An arginine on one of the target's helices lay at the centre of this site, met by polar, aromatic and acidic side chains from a nanobody (VHH). The target was an Lrp/AsnC family transcriptional regulator from Myxococcia, possibly a single domain of it. All structures and binding outcomes here were computational predictions, and none came from an assay.

Target sequence: MTGAYVLINCSAGKTAEVVRALRRQGLREVRAVAGIYDIVAYVEARTPSQIGDLVVRKIQSLDGIERTMTMVSVRL

Starting nanobody: QVQLQESGGGLVQPGGSLRLSCAASGDNFSKYNVGWYRQAPGHQRELVAVKTVKLRDYYTESVKGRFTISRDNARKMVYLQMNSLKPEDTAVYYCNAYKLPGIDDDDDEEDYWGQGTQVTVSS

Modelled complex:
């Protein structure tokens, strides 16, 4: 399993709606945050390629999202 | 409803190039995200490239720098330019168009697939 944190910026006033839409997509670890990003999500998939597919298809394709940054977890 | 038909597959030597085309029909083509997936025998279908309506293009790591996705909304076409082809690129390639419901909308997502075109890269 590969894990990743996805930092998300939303259109003005859309953060709560985007959180709900992300949860409807099946993302269980989604949090609104204060800072330069609006939402942090944590996702897992079997491979890094599948992380990319998930992020593009389920997150970046959602209306109300302006930017994302994906940080793939590493084991130390 | 969107219907998709791929073309341009074939047999090519390693290092060669192919350009896949996907003709779309139906309304509102410009509102759909478009992409290419591939499936080799014995493997699950995997994402190759996506061009979303809003954000930057995405490519799976193994094809970055070699493949380019493009679209022509006026002609309702999606393309995949594949350069520097390798035997591991051998697969059936599928065109995809999809649309998520709006953030305050309960509708189902729309997801349409072509029937696929075979690409074979053989030494």
């Amino acid at each position: 399993m590969t894990g990743a944190y996805v930092l998300i910026n939303c259109s003005a006033g859309k953060t709560a709606e985007v959180v709900r839409a992300l949860r409807r997509q099946g993302l269980r670890e989604v949090r609104a945050v204060a800072g330069i990003y609006d939402i942090v999500a944590y996702v897992e998939a079997r491979t890094p390629s599948q992380i990319g597919d998930l992020v593009v298809r389920k997150i970046q394709s959602l209306d109300g999202i302006e930017r994302t940054m994906t940080m793939v977890s590493v084991r130390l | 409803q969107v219907q998709l038909q791929e073309s341009g597959g074939g047999l090519v030597q390693p290092g060669g190039s192919l350009r896949l085309s996907c003709a779309a029909s139906g309304d509102n083509f410009s509102k759909y995200n478009v992409g290419w997936y591939r499936q080799a025998p014995g493997h699950q279908r995997e994402l190759v490239a996506v061009k979303t309506v809003k954000l930057r293009d995405y490519y799976t790591e193994s094809v970055k720098g070699r493949f380019t996705i493009s679209r022509d909304n006026a002609r309702k076409m999606v393309y995949l330019q594949m350069n520097s082809l390798k035997p591991e690129d051998t697969a059936v390639y599928y065109c995809n168009a999809y649309k998520l419901p709006g953030i305050d909308d309960d509708d189902d997502e729309e997801d349409y697939w072509g029937q696929g075109t075979q690409v074979t890269v053989s030494s």

With each chain numbered sequentially, rather than by an antibody scheme, that arginine was Arg57. The binder's Tyr37 and Asn96 hydrogen-bonded to it, Tyr98 lay against it, and Glu109 and Asp111 formed salt bridges with it. Nearby, CDR2 covered the target's Val56 and Gln60, while CDR3 reached towards Leu62. Each round mutated the baseline, the best design so far, and was compared with it.

In round 1, p.Asn96Asp with p.Pro101Trp, both in CDR3, likely made a far poorer binder than the baseline. Asn96 had hydrogen-bonded to target Arg57, and Pro101 had only grazed target Leu62. The variant could not be placed reliably. Aspartate might seem a natural partner for arginine, but any benefit was inseparable from swapping a rigid proline for a bulky tryptophan.

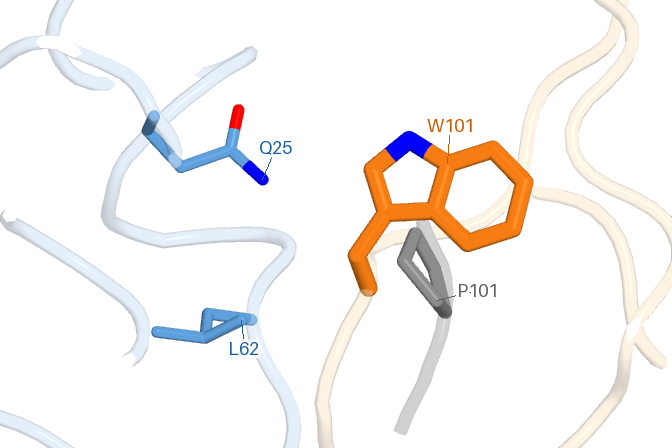
The p.Pro101Trp variant laid onto the earlier design's pose near target Gln25 and Leu62, with the old side chain gray, the new one orange and target residues blue. Only one of the repeated predictions is pictured each time, with dashes for its possible hydrogen bonds; the text follows the consensus of the predictions, so the two can differ.

In round 2, the predicted affinity with p.Tyr98Phe showed no real departure from the baseline. This CDR3 ring still rested on target Arg57, but its contact and hydrogen bond with Ser61 disappeared, as did a hydrogen bond from binder Thr60 to target Ser49. The tyrosine hydroxyl therefore seemed dispensable. The baseline stayed unchanged.

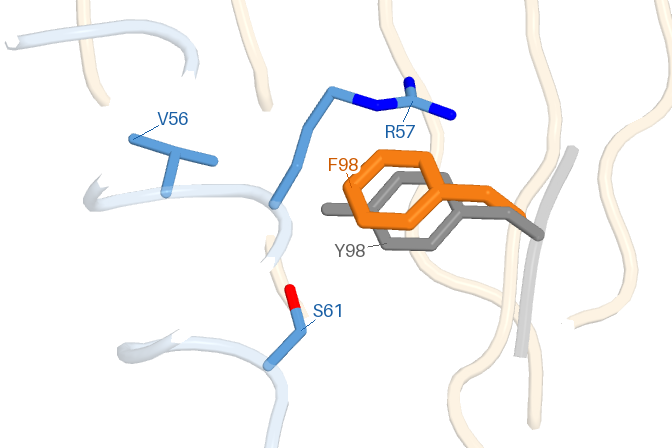
A close-up of p.Tyr98Phe with target Val56, Arg57 and Ser61.

The round 3 variant, p.Tyr58Ser with p.Glu109Trp, was predicted to bind far more weakly. Tyr58 in CDR2 had covered target Gly52 and Val56, while Glu109 in CDR3 had paired with target Arg57 and Lys58. No dependable pose emerged. Losing either the aromatic cover or the negative charge could have been responsible.

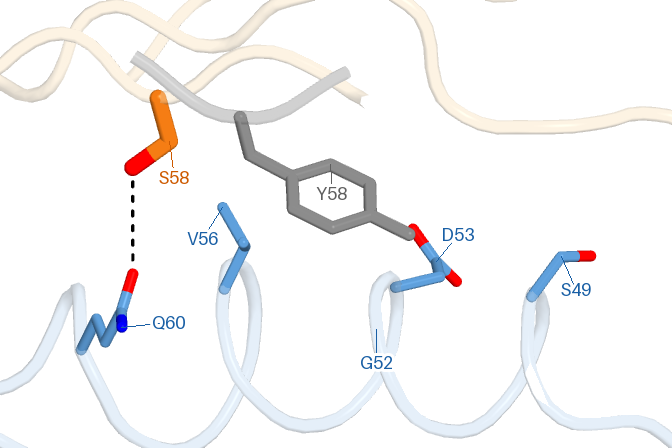
A close-up of p.Tyr58Ser with target Ser49, Gly52, Asp53, Val56 and Gln60.

For round 4, the model suggested that p.Asp105Ser left affinity higher than before. Both side chains merely brushed target Arg24, and binder Thr60 lost its hydrogen bond to target Ser49, so the contacts did not explain the gain. Removing a charge from this very acidic stretch of CDR3 may have eased repulsion within the loop. Ser105 joined the baseline.

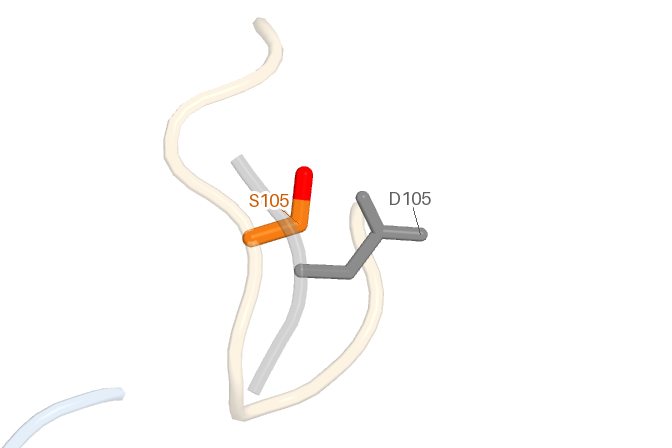
A close-up of p.Asp105Ser, with no target residue near enough to be drawn.

In round 5, p.Arg56Gly with p.Tyr98Gln likely gave a much poorer binder. The binder's Arg56, in CDR2, had made no steady target contact, whereas Tyr98 had lain against target Arg57 and Ser61. The variant's position was uncertain. Glutamine lacked the flat ring that phenylalanine had preserved, though glycine could also have loosened CDR2.

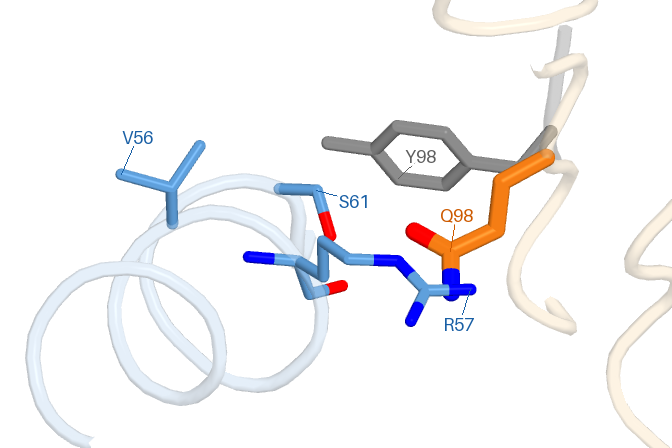
A close-up of p.Tyr98Gln with target Val56, Arg57 and Ser61.

In round 6, p.Asn33Asp brought a decline in predicted affinity. Asn33 in CDR1 had only lightly touched target Ser61, and the variant had no trustworthy pose. Since the two side chains are nearly the same shape, the new charge, or the loss of the amide's hydrogen-bond donor, was the probable cause.

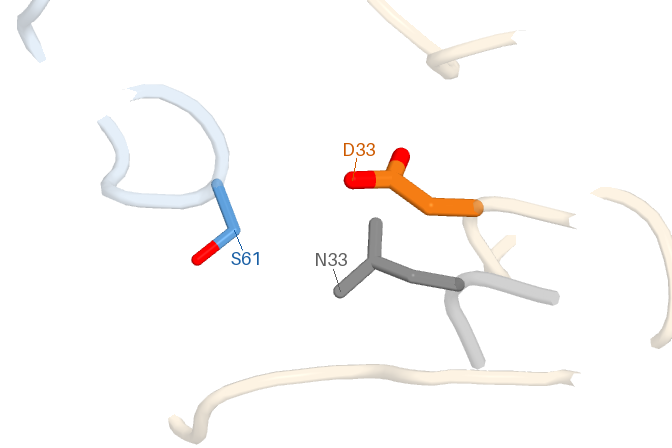
A close-up of p.Asn33Asp with target Ser61.

The round 7 variant, p.Asn96Leu with p.Asp106Ser, was a far weaker binder in the model and could not be positioned with confidence. Leucine's side chain could not reproduce Asn96's hydrogen bond to target Arg57. Asp106 in CDR3 had no steady target contact, which made position 96 the more obvious suspect without proving the case.

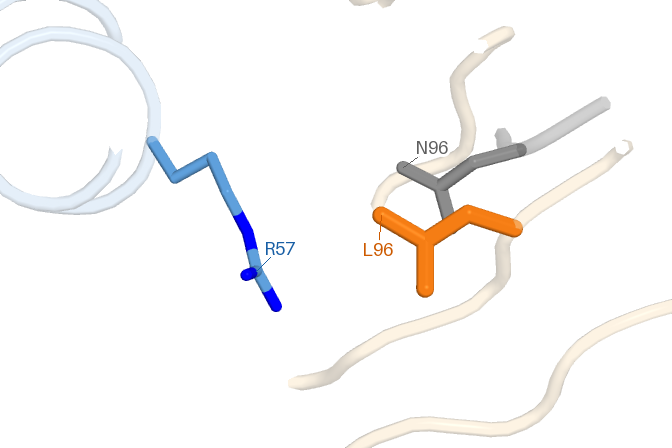
A close-up of p.Asn96Leu with target Arg57.

For round 8, the model suggested that p.Asn96Asp with p.Asp104Pro left affinity far lower, with no reliable pose. Binder Asp104 had sat near the like-charged target Glu17, but removing that charge did not rescue the pair. Proline may have distorted CDR3, or target Arg57 may have been better served by a neutral amide at binder position 96.

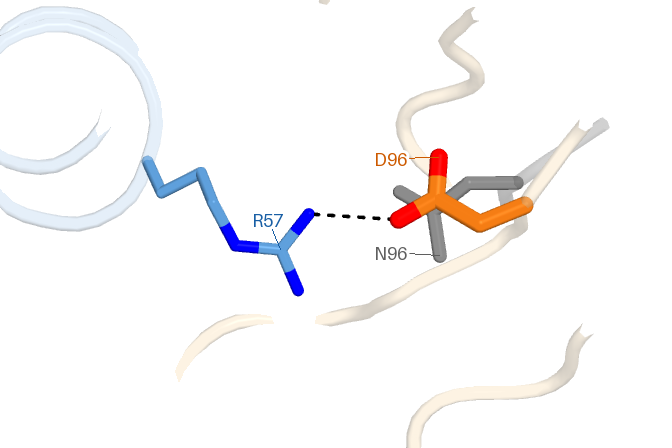
A close-up of p.Asn96Asp with target Arg57.

In round 9, p.Ile103Met with p.Asp104Asn likely made a poorer binder. Ile103 in CDR3 had nestled against target Glu17, Ala21, Leu62 and Asp63. Methionine kept Glu17 and Asp63 but traded the hydrophobic Ala21 and Leu62 for Lys14, while Asn104 removed the charge near Glu17 and made no steady contact.

Elsewhere, binder Tyr37 lost its hold on target Asp53, which gained a backbone hydrogen bond with binder Leu47, and binder Tyr58 shifted from target Gly52 to Gln60. Poorer hydrophobic packing and this rearrangement may have outweighed any relief of repulsion.

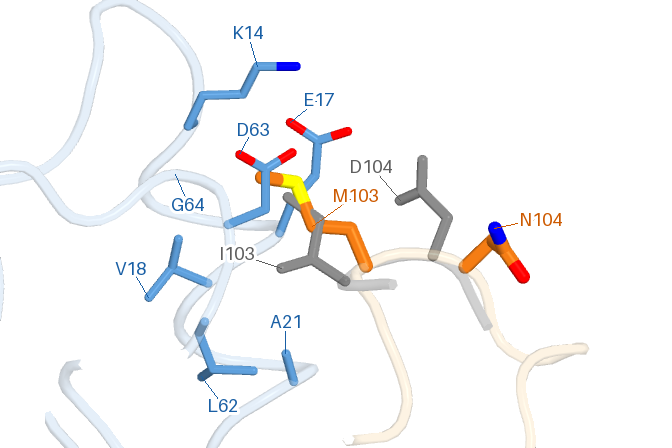
A close-up of p.Ile103Met and p.Asp104Asn with target Lys14, Glu17, Val18, Ala21, Leu62 and Asp63.

In round 10, p.Lys54Arg with p.Arg56Phe in CDR2 caused a steep fall in predicted affinity. In this baseline, binder Lys54 only skimmed the target from Leu62 to Ile65, and binder Arg56 had no steady partner. The variant found no convincing pose, and such slight contacts did not explain why.

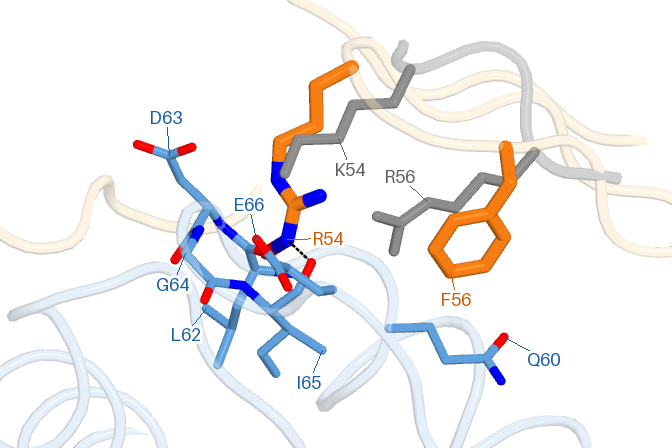
A close-up of p.Lys54Arg and p.Arg56Phe with target Gln60 and Leu62 through Glu66.

The round 11 variant, p.Thr52Val with p.Ile103Leu, was predicted to be a stronger binder. In CDR2, Thr52 had grazed target Ser61, and valine lightly touched Val56 and Gln60 as well. Leu103 exchanged target Ala21 for Val18, kept Glu17, Leu62 and Asp63, and made a backbone hydrogen bond to Arg24. Binder Asp104 also gained a salt bridge with target Arg20. A better hydrophobic fit was plausible at either position, and both mutations were carried forward.

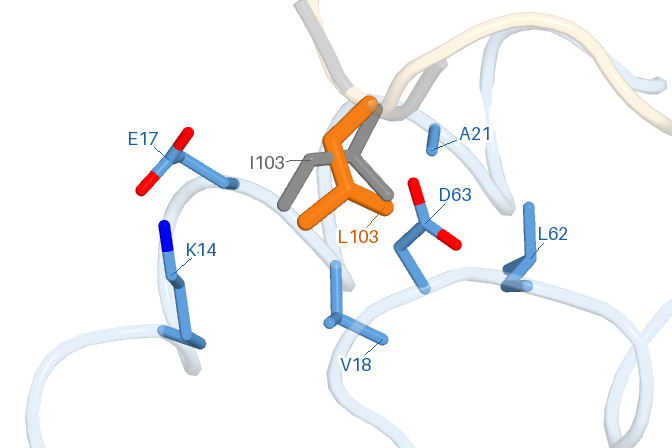
A close-up of p.Ile103Leu with target Lys14, Glu17, Val18, Ala21, Leu62 and Asp63.

For round 12, the model suggested that p.Tyr58Ile with p.Leu100Phe left affinity much lower. Binder Tyr58 had covered target Gly52 and Val56, and Leu100 in CDR3 had fitted against target Lys58, Ser61 and Leu62. The variant's placement was unreliable. Glycine leaves an open surface on a helix, which a ring may cover better than isoleucine or serine, but Phe100 could equally have been too bulky.

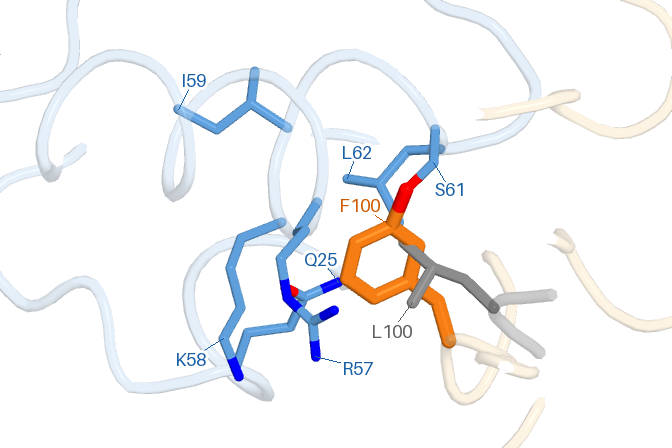
A close-up of p.Leu100Phe with target Gln25, Arg57, Lys58, Ile59, Ser61 and Leu62.

In round 13, p.Arg56Ile alone likely gave a far poorer binder. Neither side chain steadily touched the target, so contacts offered no explanation. The arginine may have supported CDR2's shape or the binder's charge balance. This also meant that its loss could have contributed to rounds 5 and 10.

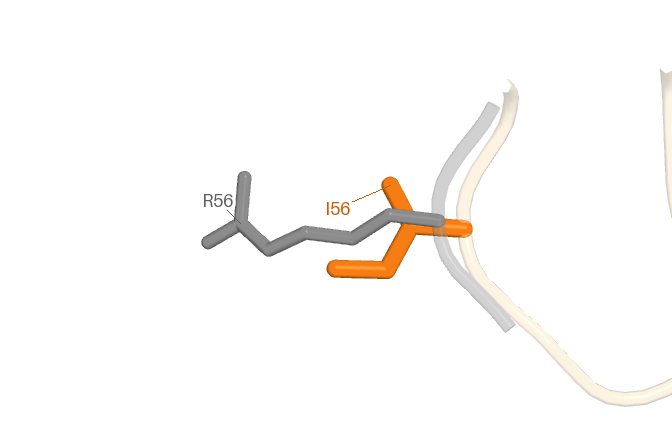
A close-up of p.Arg56Ile, with no target residue near enough to be drawn.

In round 14, p.Tyr98Thr produced a large drop in predicted affinity and no credible pose. Tyr98 had rested on target Arg57 and hydrogen-bonded to Ser61. Threonine offered a hydroxyl without a ring, whereas the tolerated phenylalanine had offered a ring without a hydroxyl. Together they suggested that an aromatic face against the arginine was what mattered.

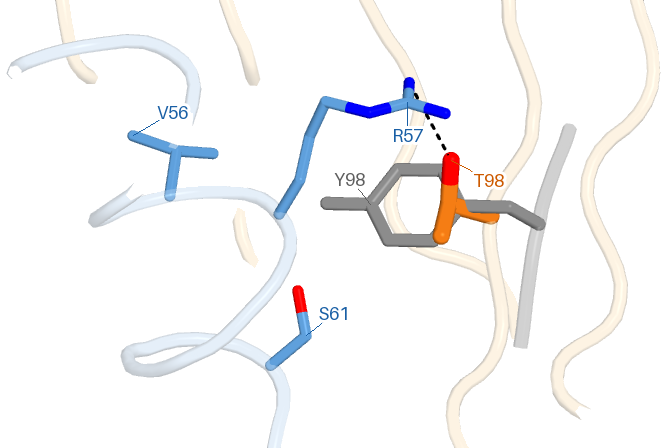
A close-up of p.Tyr98Thr with target Val56, Arg57 and Ser61.

The round 15 variant, p.Val52Met with p.Leu100Pro, was a stronger binder by prediction. The longer Met52 settled against target Val56 and Gln60, which valine had only brushed. Pro100 kept target Ser61 and Leu62, gave up Lys58, and may have stiffened CDR3.

Binder Asn33 gained a hydrogen bond to target Ser61 as Tyr98 lost its own, and binder Leu47 and Ser105 came to rest on target Val56 and Arg24, respectively. Binder Leu103 lost target Leu62, and the salt bridge from Asp104 to target Arg20 disappeared. Both mutations entered the baseline, with their separate contributions unresolved.

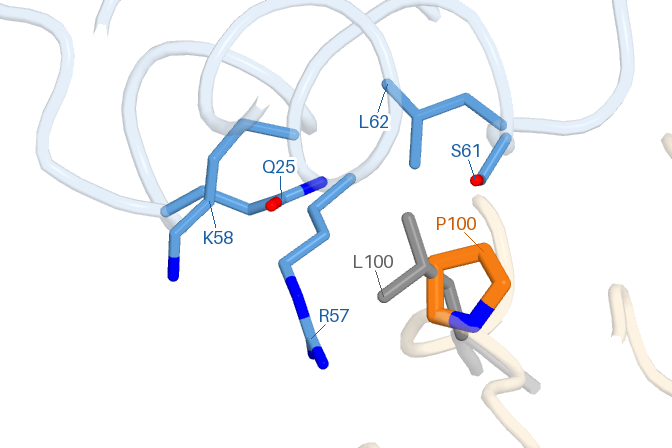
A close-up of p.Leu100Pro with target Gln25, Arg57, Lys58, Ser61 and Leu62.

For round 16, the model suggested that p.Leu55Ile left affinity lower than before. Leu55 in CDR2 had lain against target Gln60, Ile65 and Glu66, and isoleucine exchanged Ile65 for Arg67. Branching closer to the backbone probably cost it that hydrophobic partner, and Leu55 was retained.

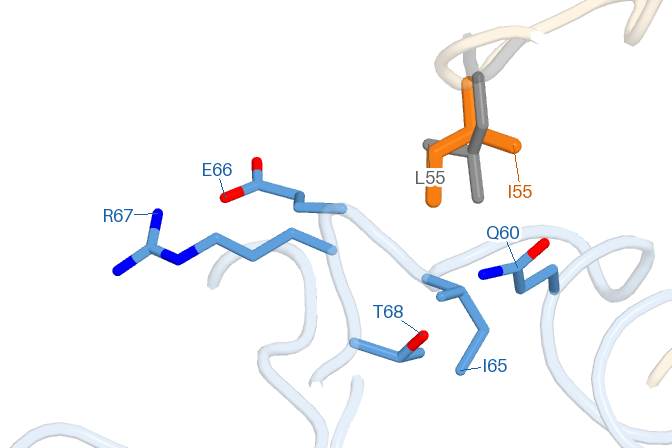
A close-up of p.Leu55Ile with target Gln60, Ile65, Glu66, Arg67 and Thr68.

The best design overall was thus the round 15 variant, carrying p.Thr52Met, p.Leu100Pro, p.Ile103Leu and p.Asp105Ser. It was predicted to bind far better than the start, with moderate confidence in its modelled interface.

Final nanobody: QVQLQESGGGLVQPGGSLRLSCAASGDNFSKYNVGWYRQAPGHQRELVAVKMVKLRDYYTESVKGRFTISRDNARKMVYLQMNSLKPEDTAVYYCNAYKPPGLDSDDDEEDYWGQGTQVTVSS

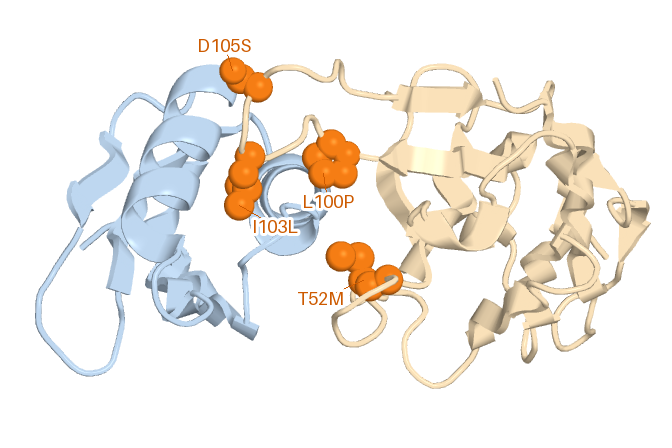
The whole final complex, with the target pale blue, the binder pale orange and side chains differing from the start as orange spheres.

The predictions favored surrounding target Arg57 with an aromatic ring at binder position 98, hydrogen bonds from Tyr37 and Asn96, and the negative charge of Asp111. They favored hydrophobic cover for target Val56, supplied by Leu47, Val50, Met52 and Tyr58, with Leu55 reaching target Ile65. Neutral Asn33 suited target Ser61, and Lys54 complemented target Asp63. In CDR3, the preferred combination placed compact Pro100 against target Leu62, Leu103 against target Val18, and uncharged Ser105 beside target Arg24.

The clearest things to avoid, according to the predictions, were losing the ring at binder position 98, putting an acid at 33, and placing isoleucine at 55 or 56, even though Arg56 had no steady target contact. Replacing Asn96 or Tyr58 also looked risky, although those changes were only tested alongside others.